# Nanobody variants against 2-aminomuconate deaminase

Target, 2-aminomuconate deaminase: MTSSNLQRELINPAGSEILYDNYHFSQGVKVGSSIWVSGQVGLNNNFQPADGIVAQTRIAFQSIESILKEAGATMADIVELTSFHIDLHGEIEAFSAVKDEYVARNYPAWTAVGVTQLAVPGLLVEIRAVAVLGSGKE

Starting nanobody, numbered sequentially: EVQLVESGGGLVQPGRSLTLSCAASGFTVSDYFMGWYRQAPGKQRELVAAIVGTSTYYADSVKGRFTISRDNAKNSIYLQMNSLRPEDTALYYCARFDLFDKIGNFVWGQGTQVTVSS

In silico complex, binder last:
């Protein structure tokens, strides 16, 4: 057993290095079995917000899934979701429908709040997650 | 006034090379994400390459063939396109953007046409 069993592991999937190098944050951080996933947003492959809440939410969850997979975890291992919404009351029904596609059962803790701005104009939602490796086993 | 002016497009044969230039005015290119996008007829505009700081990004379809670069003294970015293919035929746009710090939409140039055919 090494003395470094609680060292953080930085999770930065291929293509995300530009954010790490220039904006100084990781897409995810793993310590032991715990995984913190930075807020994910609905930017498409052209660095532009996708059109509408459904497309943006789907991209954000797909990004979370990719980061968790790189960390050795699955969407079922999510223990906490936090979602930040530009128009919470107007879009929560559509958001929730997409969320159900990605988080189908054994539901995590969830906080949803309205906010006035996200980092890029045109973003509608941001989703942060915390996962514990293996916690999604039923 | 913020402007981006592309140049260097043209008609070339497959397998040849071409260099695109984008001269910026009204802002400093090193302060922003800068990118090359392309749009073929009937298709959506797609990111080809981007540069910020010392970091670069390339679409999978152009990796190993295209190189983006920046010349701060000329306030310009370039796209070196090698081993050109008919599929690279498109209107190429220079763009400025920022992922966090600035209010604003993309700033686009008018585009320069690249046509690859025998």

All structures and binding outcomes here come from computation, not measurement.

## Tyrosine in place of Asp98, glutamate in place of Gly104

In the binder's CDR3, Asp98 hydrogen-bonds to target Tyr23, while Gly104 has no consistent contact. Changing both ranks worse than the start, and no reliable pose emerges. Losing the carboxylate as a hydrogen-bond acceptor may contribute, but either change could be responsible.

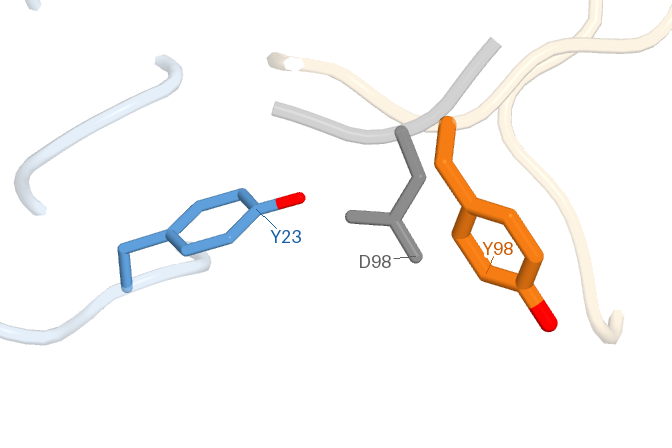
Tyrosine in place of Asp98 near target Tyr23, with the old side chain gray, the new one orange and target residues blue. The close-ups each come from a single predicted structure, whose polar contacts are dashed; the text goes by what most predictions agree on, which may be fewer bonds.

## Tyrosine in place of Val52, glutamine in place of Leu99

Val52 in CDR2 rests against target Ile18 and Asn22, and Leu99 in CDR3 against target Tyr23. This variant ranks far lower than the start. Its placement is uncertain; a bulky ring and a polar amide may each fit poorly where aliphatic side chains meet this helical patch.

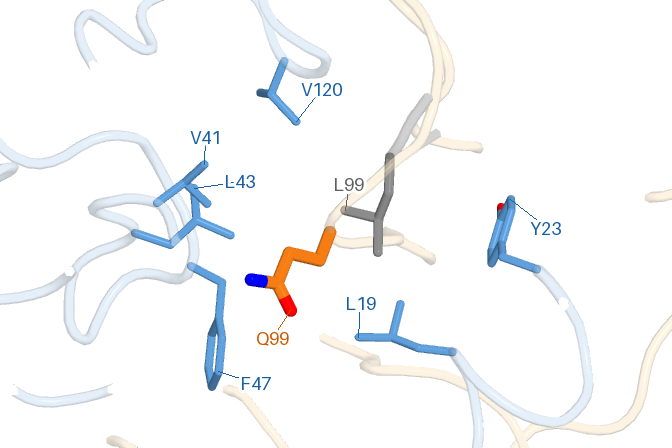
Glutamine in place of Leu99, with target residues including Tyr23, Phe47 and Val120.

## Leucine in place of Val52, glutamine in place of Tyr57

Within CDR2, Val52 touches target Ile18 and Asn22, whereas Tyr57 has no regular partner. The pair of changes ranks better and is carried forward. Leu52 keeps valine's contacts, reaches target Tyr23 and forms a backbone hydrogen bond with Asn22. Gln57 meets target Phe47, and binder Phe33 trades Tyr23 for Phe47. Leucine's longer reach and glutamine's new contact could both help.

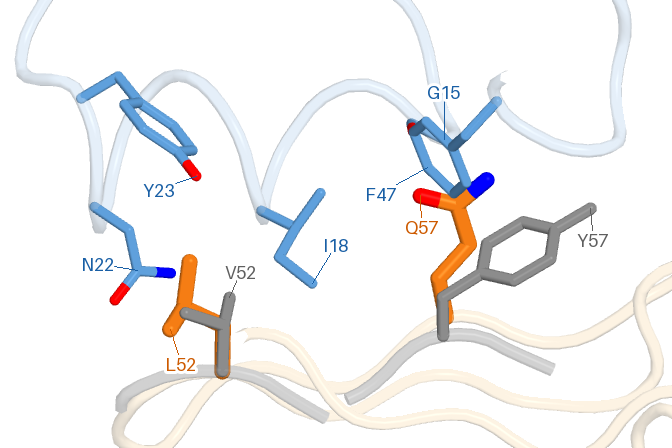
Leucine in place of Val52 and glutamine in place of Tyr57, with target Gly15, Ile18, Asn22, Tyr23 and Phe47.

## Proline in place of Gln57

Binder Gln57 lies against target Phe47. Proline here is predicted to be harmful relative to the best design so far. No dependable pose results, but proline's rigid ring and missing backbone NH may distort CDR2.

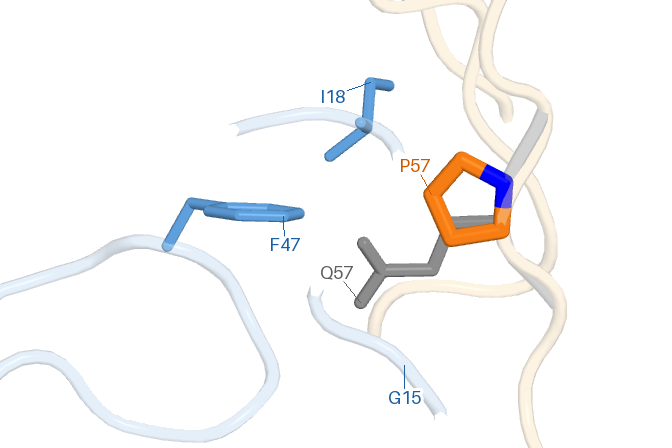
Proline in place of Gln57, overlaid on the earlier pose with target Gly15, Ile18 and Phe47.

## Asparagine in place of Leu52, glutamate in place of Phe100

Leu52 covers target Ile18, Asn22 and Tyr23, and Phe100 in CDR3 touches target Tyr23 and Ala119. The variant is expected to be a far weaker binder than the best design so far. It cannot be placed with confidence, perhaps because two hydrophobic contact residues become polar at once.

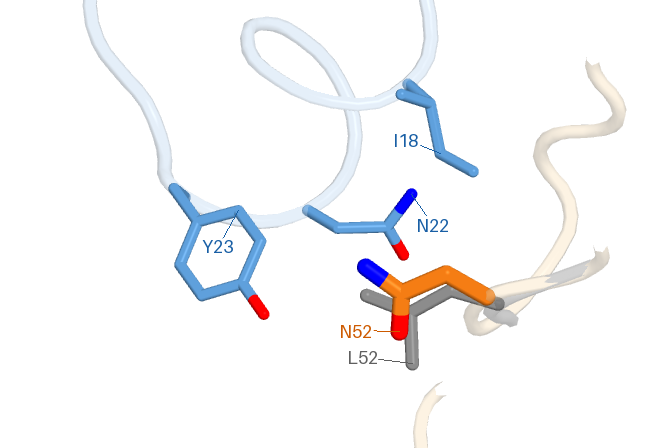
Asparagine in place of Leu52, overlaid on the earlier pose with target Ile18, Asn22 and Tyr23.

## Lysine in place of Thr54, isoleucine in place of Phe97

Thr54 in CDR2 makes no lasting contact, and Phe97 in CDR3 meets target Phe47. Ranking far higher, this variant becomes the best design so far. Ile97 retains the Phe47 contact and Lys54 finds no steady partner. Binder Phe100 gains target Val120, while binder Leu99 leaves Tyr23. A smaller residue at 97 may let CDR3 settle better, although a contribution from lysine cannot be excluded.

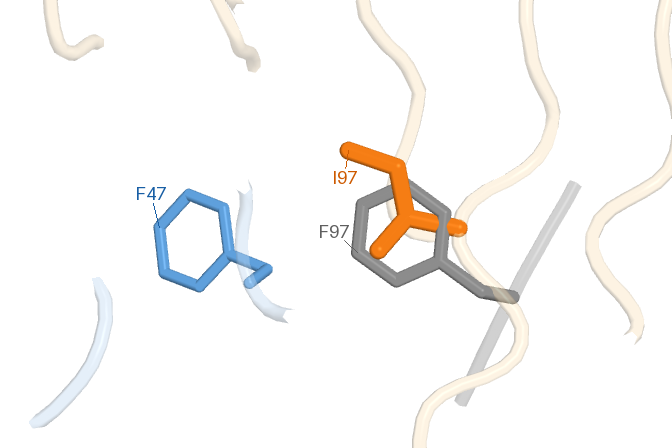
Isoleucine in place of Phe97 beside target Phe47.

## Tyrosine in place of Gln57

This change restores the starting residue where Gln57 contacts target Phe47. It ranks lower, so glutamine stays. Tyr57 touches target Gly15 instead, and binder Phe100 loses target Val120, suggesting that the slim, flexible glutamine fits better beside Phe47.

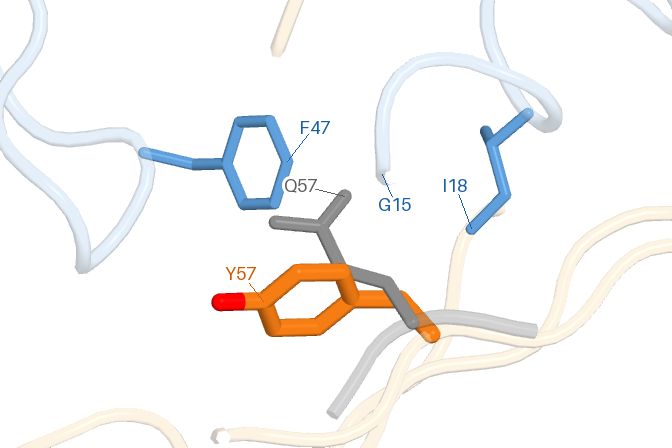
Tyrosine in place of Gln57, with target Gly15, Ile18 and Phe47.

## Aspartate in place of Ile103

Ile103 in CDR3 only grazes target Pro121. The change is predicted to be helpful and joins the best design so far. Asp103 has no consistent target contact, so contacts do not explain the gain. A charged residue may simply suit a position facing solvent.

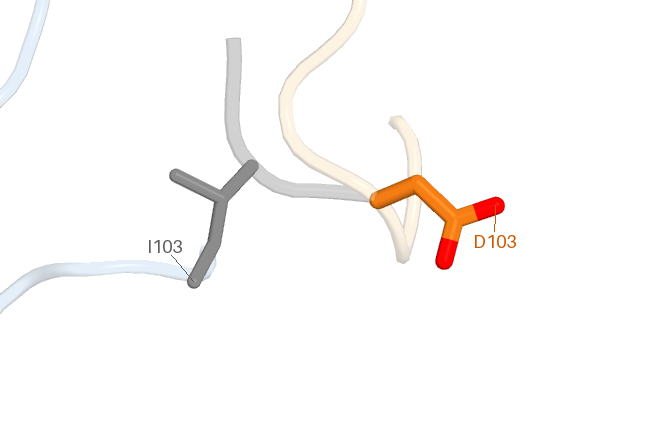
Aspartate in place of Ile103, with the old binder overlaid on the new pose and no target residue close enough to draw.

## Phenylalanine in place of Leu52, histidine in place of Phe106

Leu52 spans target Ile18, Asn22 and Tyr23, while Phe106 in CDR3 leans on target Gln48. Together the changes rank far worse and are dropped. Phe52 preserves leucine's contacts, but His106 merely brushes target Asn46, Phe47 and Gln48. The more polar ring at 106 is a plausible cause, as is extra bulk at 52.

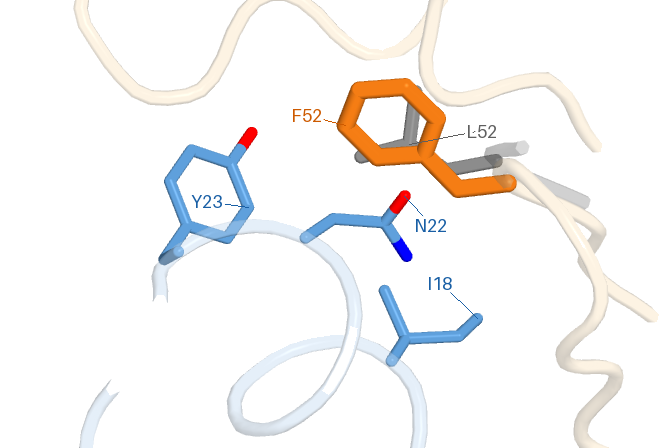
Phenylalanine in place of Leu52, with target Ile18, Asn22 and Tyr23.

## Tyrosine in place of Phe100, isoleucine in place of Asp101

Phe100 contacts target Tyr23, Ala119 and Val120, and its neighbor Asp101 skims target Pro121. The result ranks far below the best design so far. Tyr100 loses Val120, Ile101 has no stable contact, and binder Ser55 parts from target Glu17. The added hydroxyl may suit the nonpolar patch poorly, or isoleucine may be unfavorably exposed.

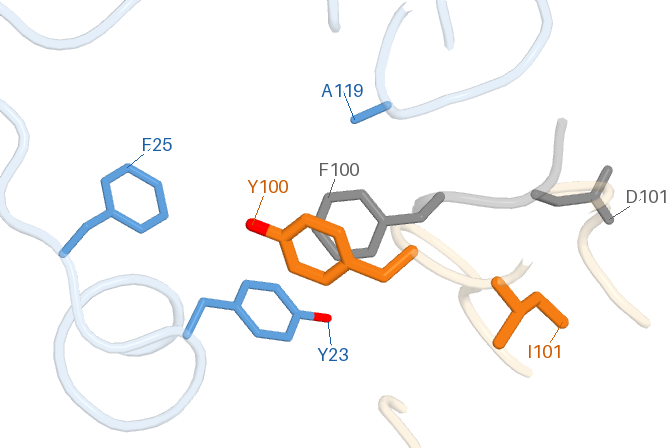
Tyrosine in place of Phe100 and isoleucine in place of Asp101 near target Tyr23, Phe25 and Ala119, with the old binder overlaid on the new pose.

## Asparagine in place of Leu52

Here Leu52, which touches target Ile18, Asn22 and Tyr23, changes alone. A weaker binder is predicted, and leucine stays. The pose shifts: Asn52 keeps only Ile18 of those partners and hydrogen-bonds to the backbone of target Gly15. Binder Ser55 also bonds to Gly15, abandoning target Glu17, Ile18 and Asp21. The new polar contacts apparently fail to replace leucine's packing.

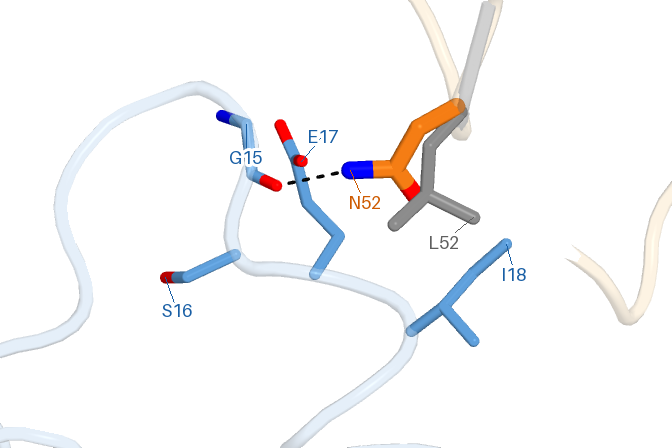
Asparagine in place of Leu52 near target Gly15 to Ile18, with the old binder overlaid on the new pose.

## Tryptophan in place of Phe100, histidine in place of Phe106

Binder Phe100 rests on target Tyr23, Ala119 and Val120, and binder Phe106 on target Gln48. The combination is predicted to be very harmful and is not kept. Trp100 holds only Tyr23, while His106 still meets Gln48. The larger indole may not fit beside Ala119 and Val120, though histidine could share the cost.

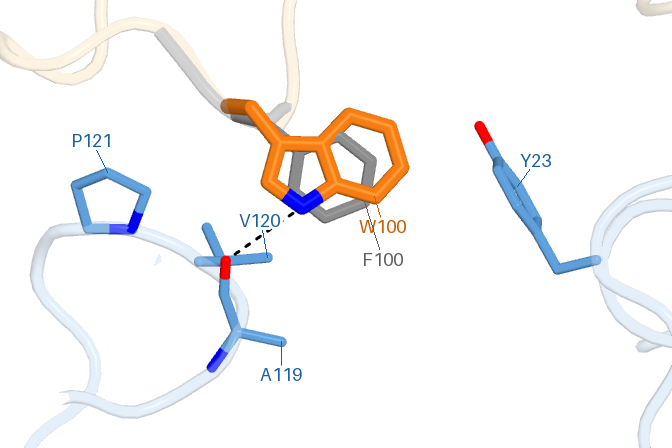
Tryptophan in place of Phe100, with target Tyr23, Ala119, Val120 and Pro121.

## Valine in place of Leu52, aspartate in place of Leu99

Leu52 sits on target Ile18, Asn22 and Tyr23, and binder Leu99 now lies against target Phe47. Compared with the best design so far, the variant ranks far lower. Val52 falls short of Tyr23, and Asp99 leaves Phe47 for marginal contact with target Ala119 and Val120. Lost packing and a charge near nonpolar residues could both be costly.

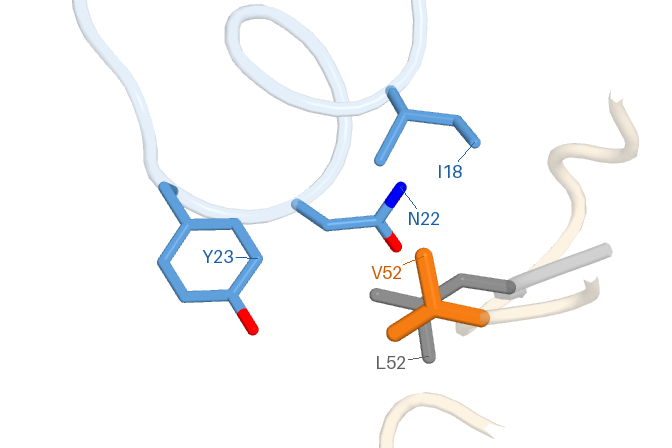
Valine in place of Leu52, with target Ile18, Asn22 and Tyr23.

## Valine in place of Ala50

Ala50 in CDR2 makes only glancing contact with target Ile18 and Phe47. This single change ranks far worse than the best design so far. Val50 presses against Phe47, but binder Ile97 and Leu99 both lose that ring, suggesting that the added methyl groups crowd it away from CDR3.

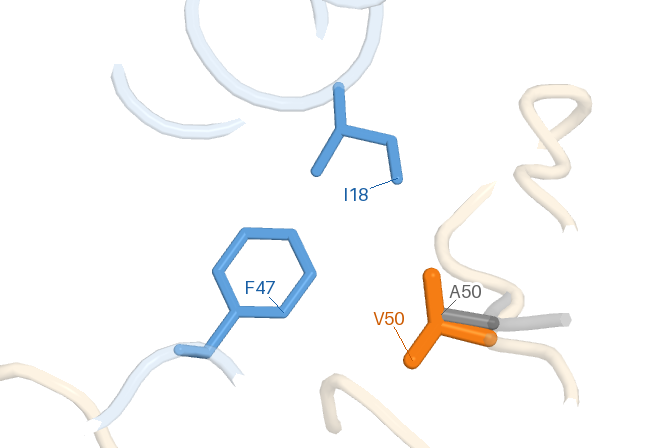
Valine in place of Ala50, with target Ile18 and Phe47.

## Threonine in place of Ser55, histidine in place of Phe106

Ser55 in CDR2 touches target Glu17 and Ile18 and hydrogen-bonds to Asp21, while binder Phe106 meets target Gln48. The variant is expected to be a far weaker binder and is set aside. Thr55 keeps serine's contacts and adds packing against Asp21, and His106 keeps Gln48 and bonds to the backbone of target Asn46. Binder Gln57 moves from target Phe47 to Gly15 and Ile18. These contacts do not clearly explain so large a drop.

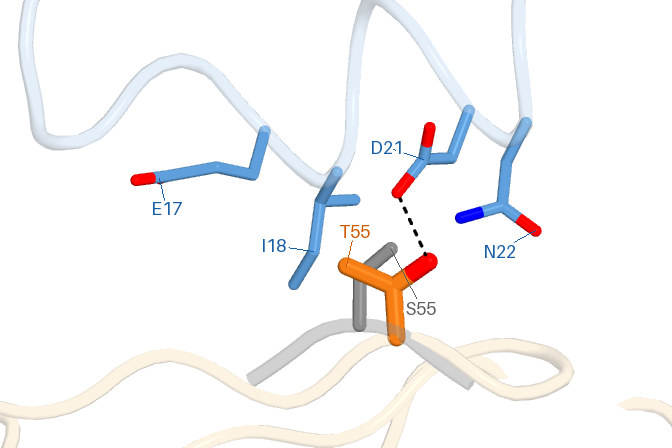
Threonine in place of Ser55, with target Glu17, Ile18, Asp21 and Asn22.

## The final design and what the predictions favor

The best design overall carries Leu52, Lys54, Gln57, Ile97 and Asp103. It ranks far better than the start, and its interface is predicted with confidence.

Final nanobody: EVQLVESGGGLVQPGRSLTLSCAASGFTVSDYFMGWYRQAPGKQRELVAAILGKSTQYADSVKGRFTISRDNAKNSIYLQMNSLRPEDTALYYCARIDLFDKDGNFVWGQGTQVTVSS

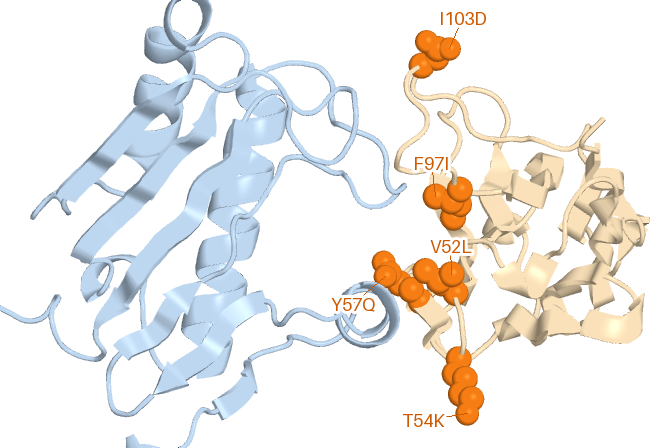
The whole final complex, with the target pale blue, the binder pale orange and side chains that differ from the start as orange spheres.

The predictions favor closely fitted, mostly nonpolar packing. Target Phe47 is surrounded by binder Phe33, Leu47, Gln57, Ile97 and Leu99. Glutamine is preferred to tyrosine or proline at 57, and a small alanine to valine at 50. Isoleucine at 97 is favored together with Lys54, although their effects are not separated. Nearby, binder framework residues Tyr37, Arg45 and Leu47, which are never varied, hydrogen-bond to target Asn46.

On the helical patch from target Glu17 to Tyr23, the predictions favor leucine at binder position 52, hydrophobic and long enough to span Ile18, Asn22 and Tyr23. Binder Ser55 supplies a hydroxyl for target Asp21, and phenylalanine at 100 bridges target Tyr23, Ala119 and Val120. At the edge of the interface, binder Phe106 covers target Gln48, and aspartate is preferred to isoleucine at 103.

Changes to avoid include a polar amide at 52 and extra bulk at 50. Polar residues at 99, charged or larger ones at 100, and histidine at 106 also appear only in far lower-ranked variants, though always alongside a second change.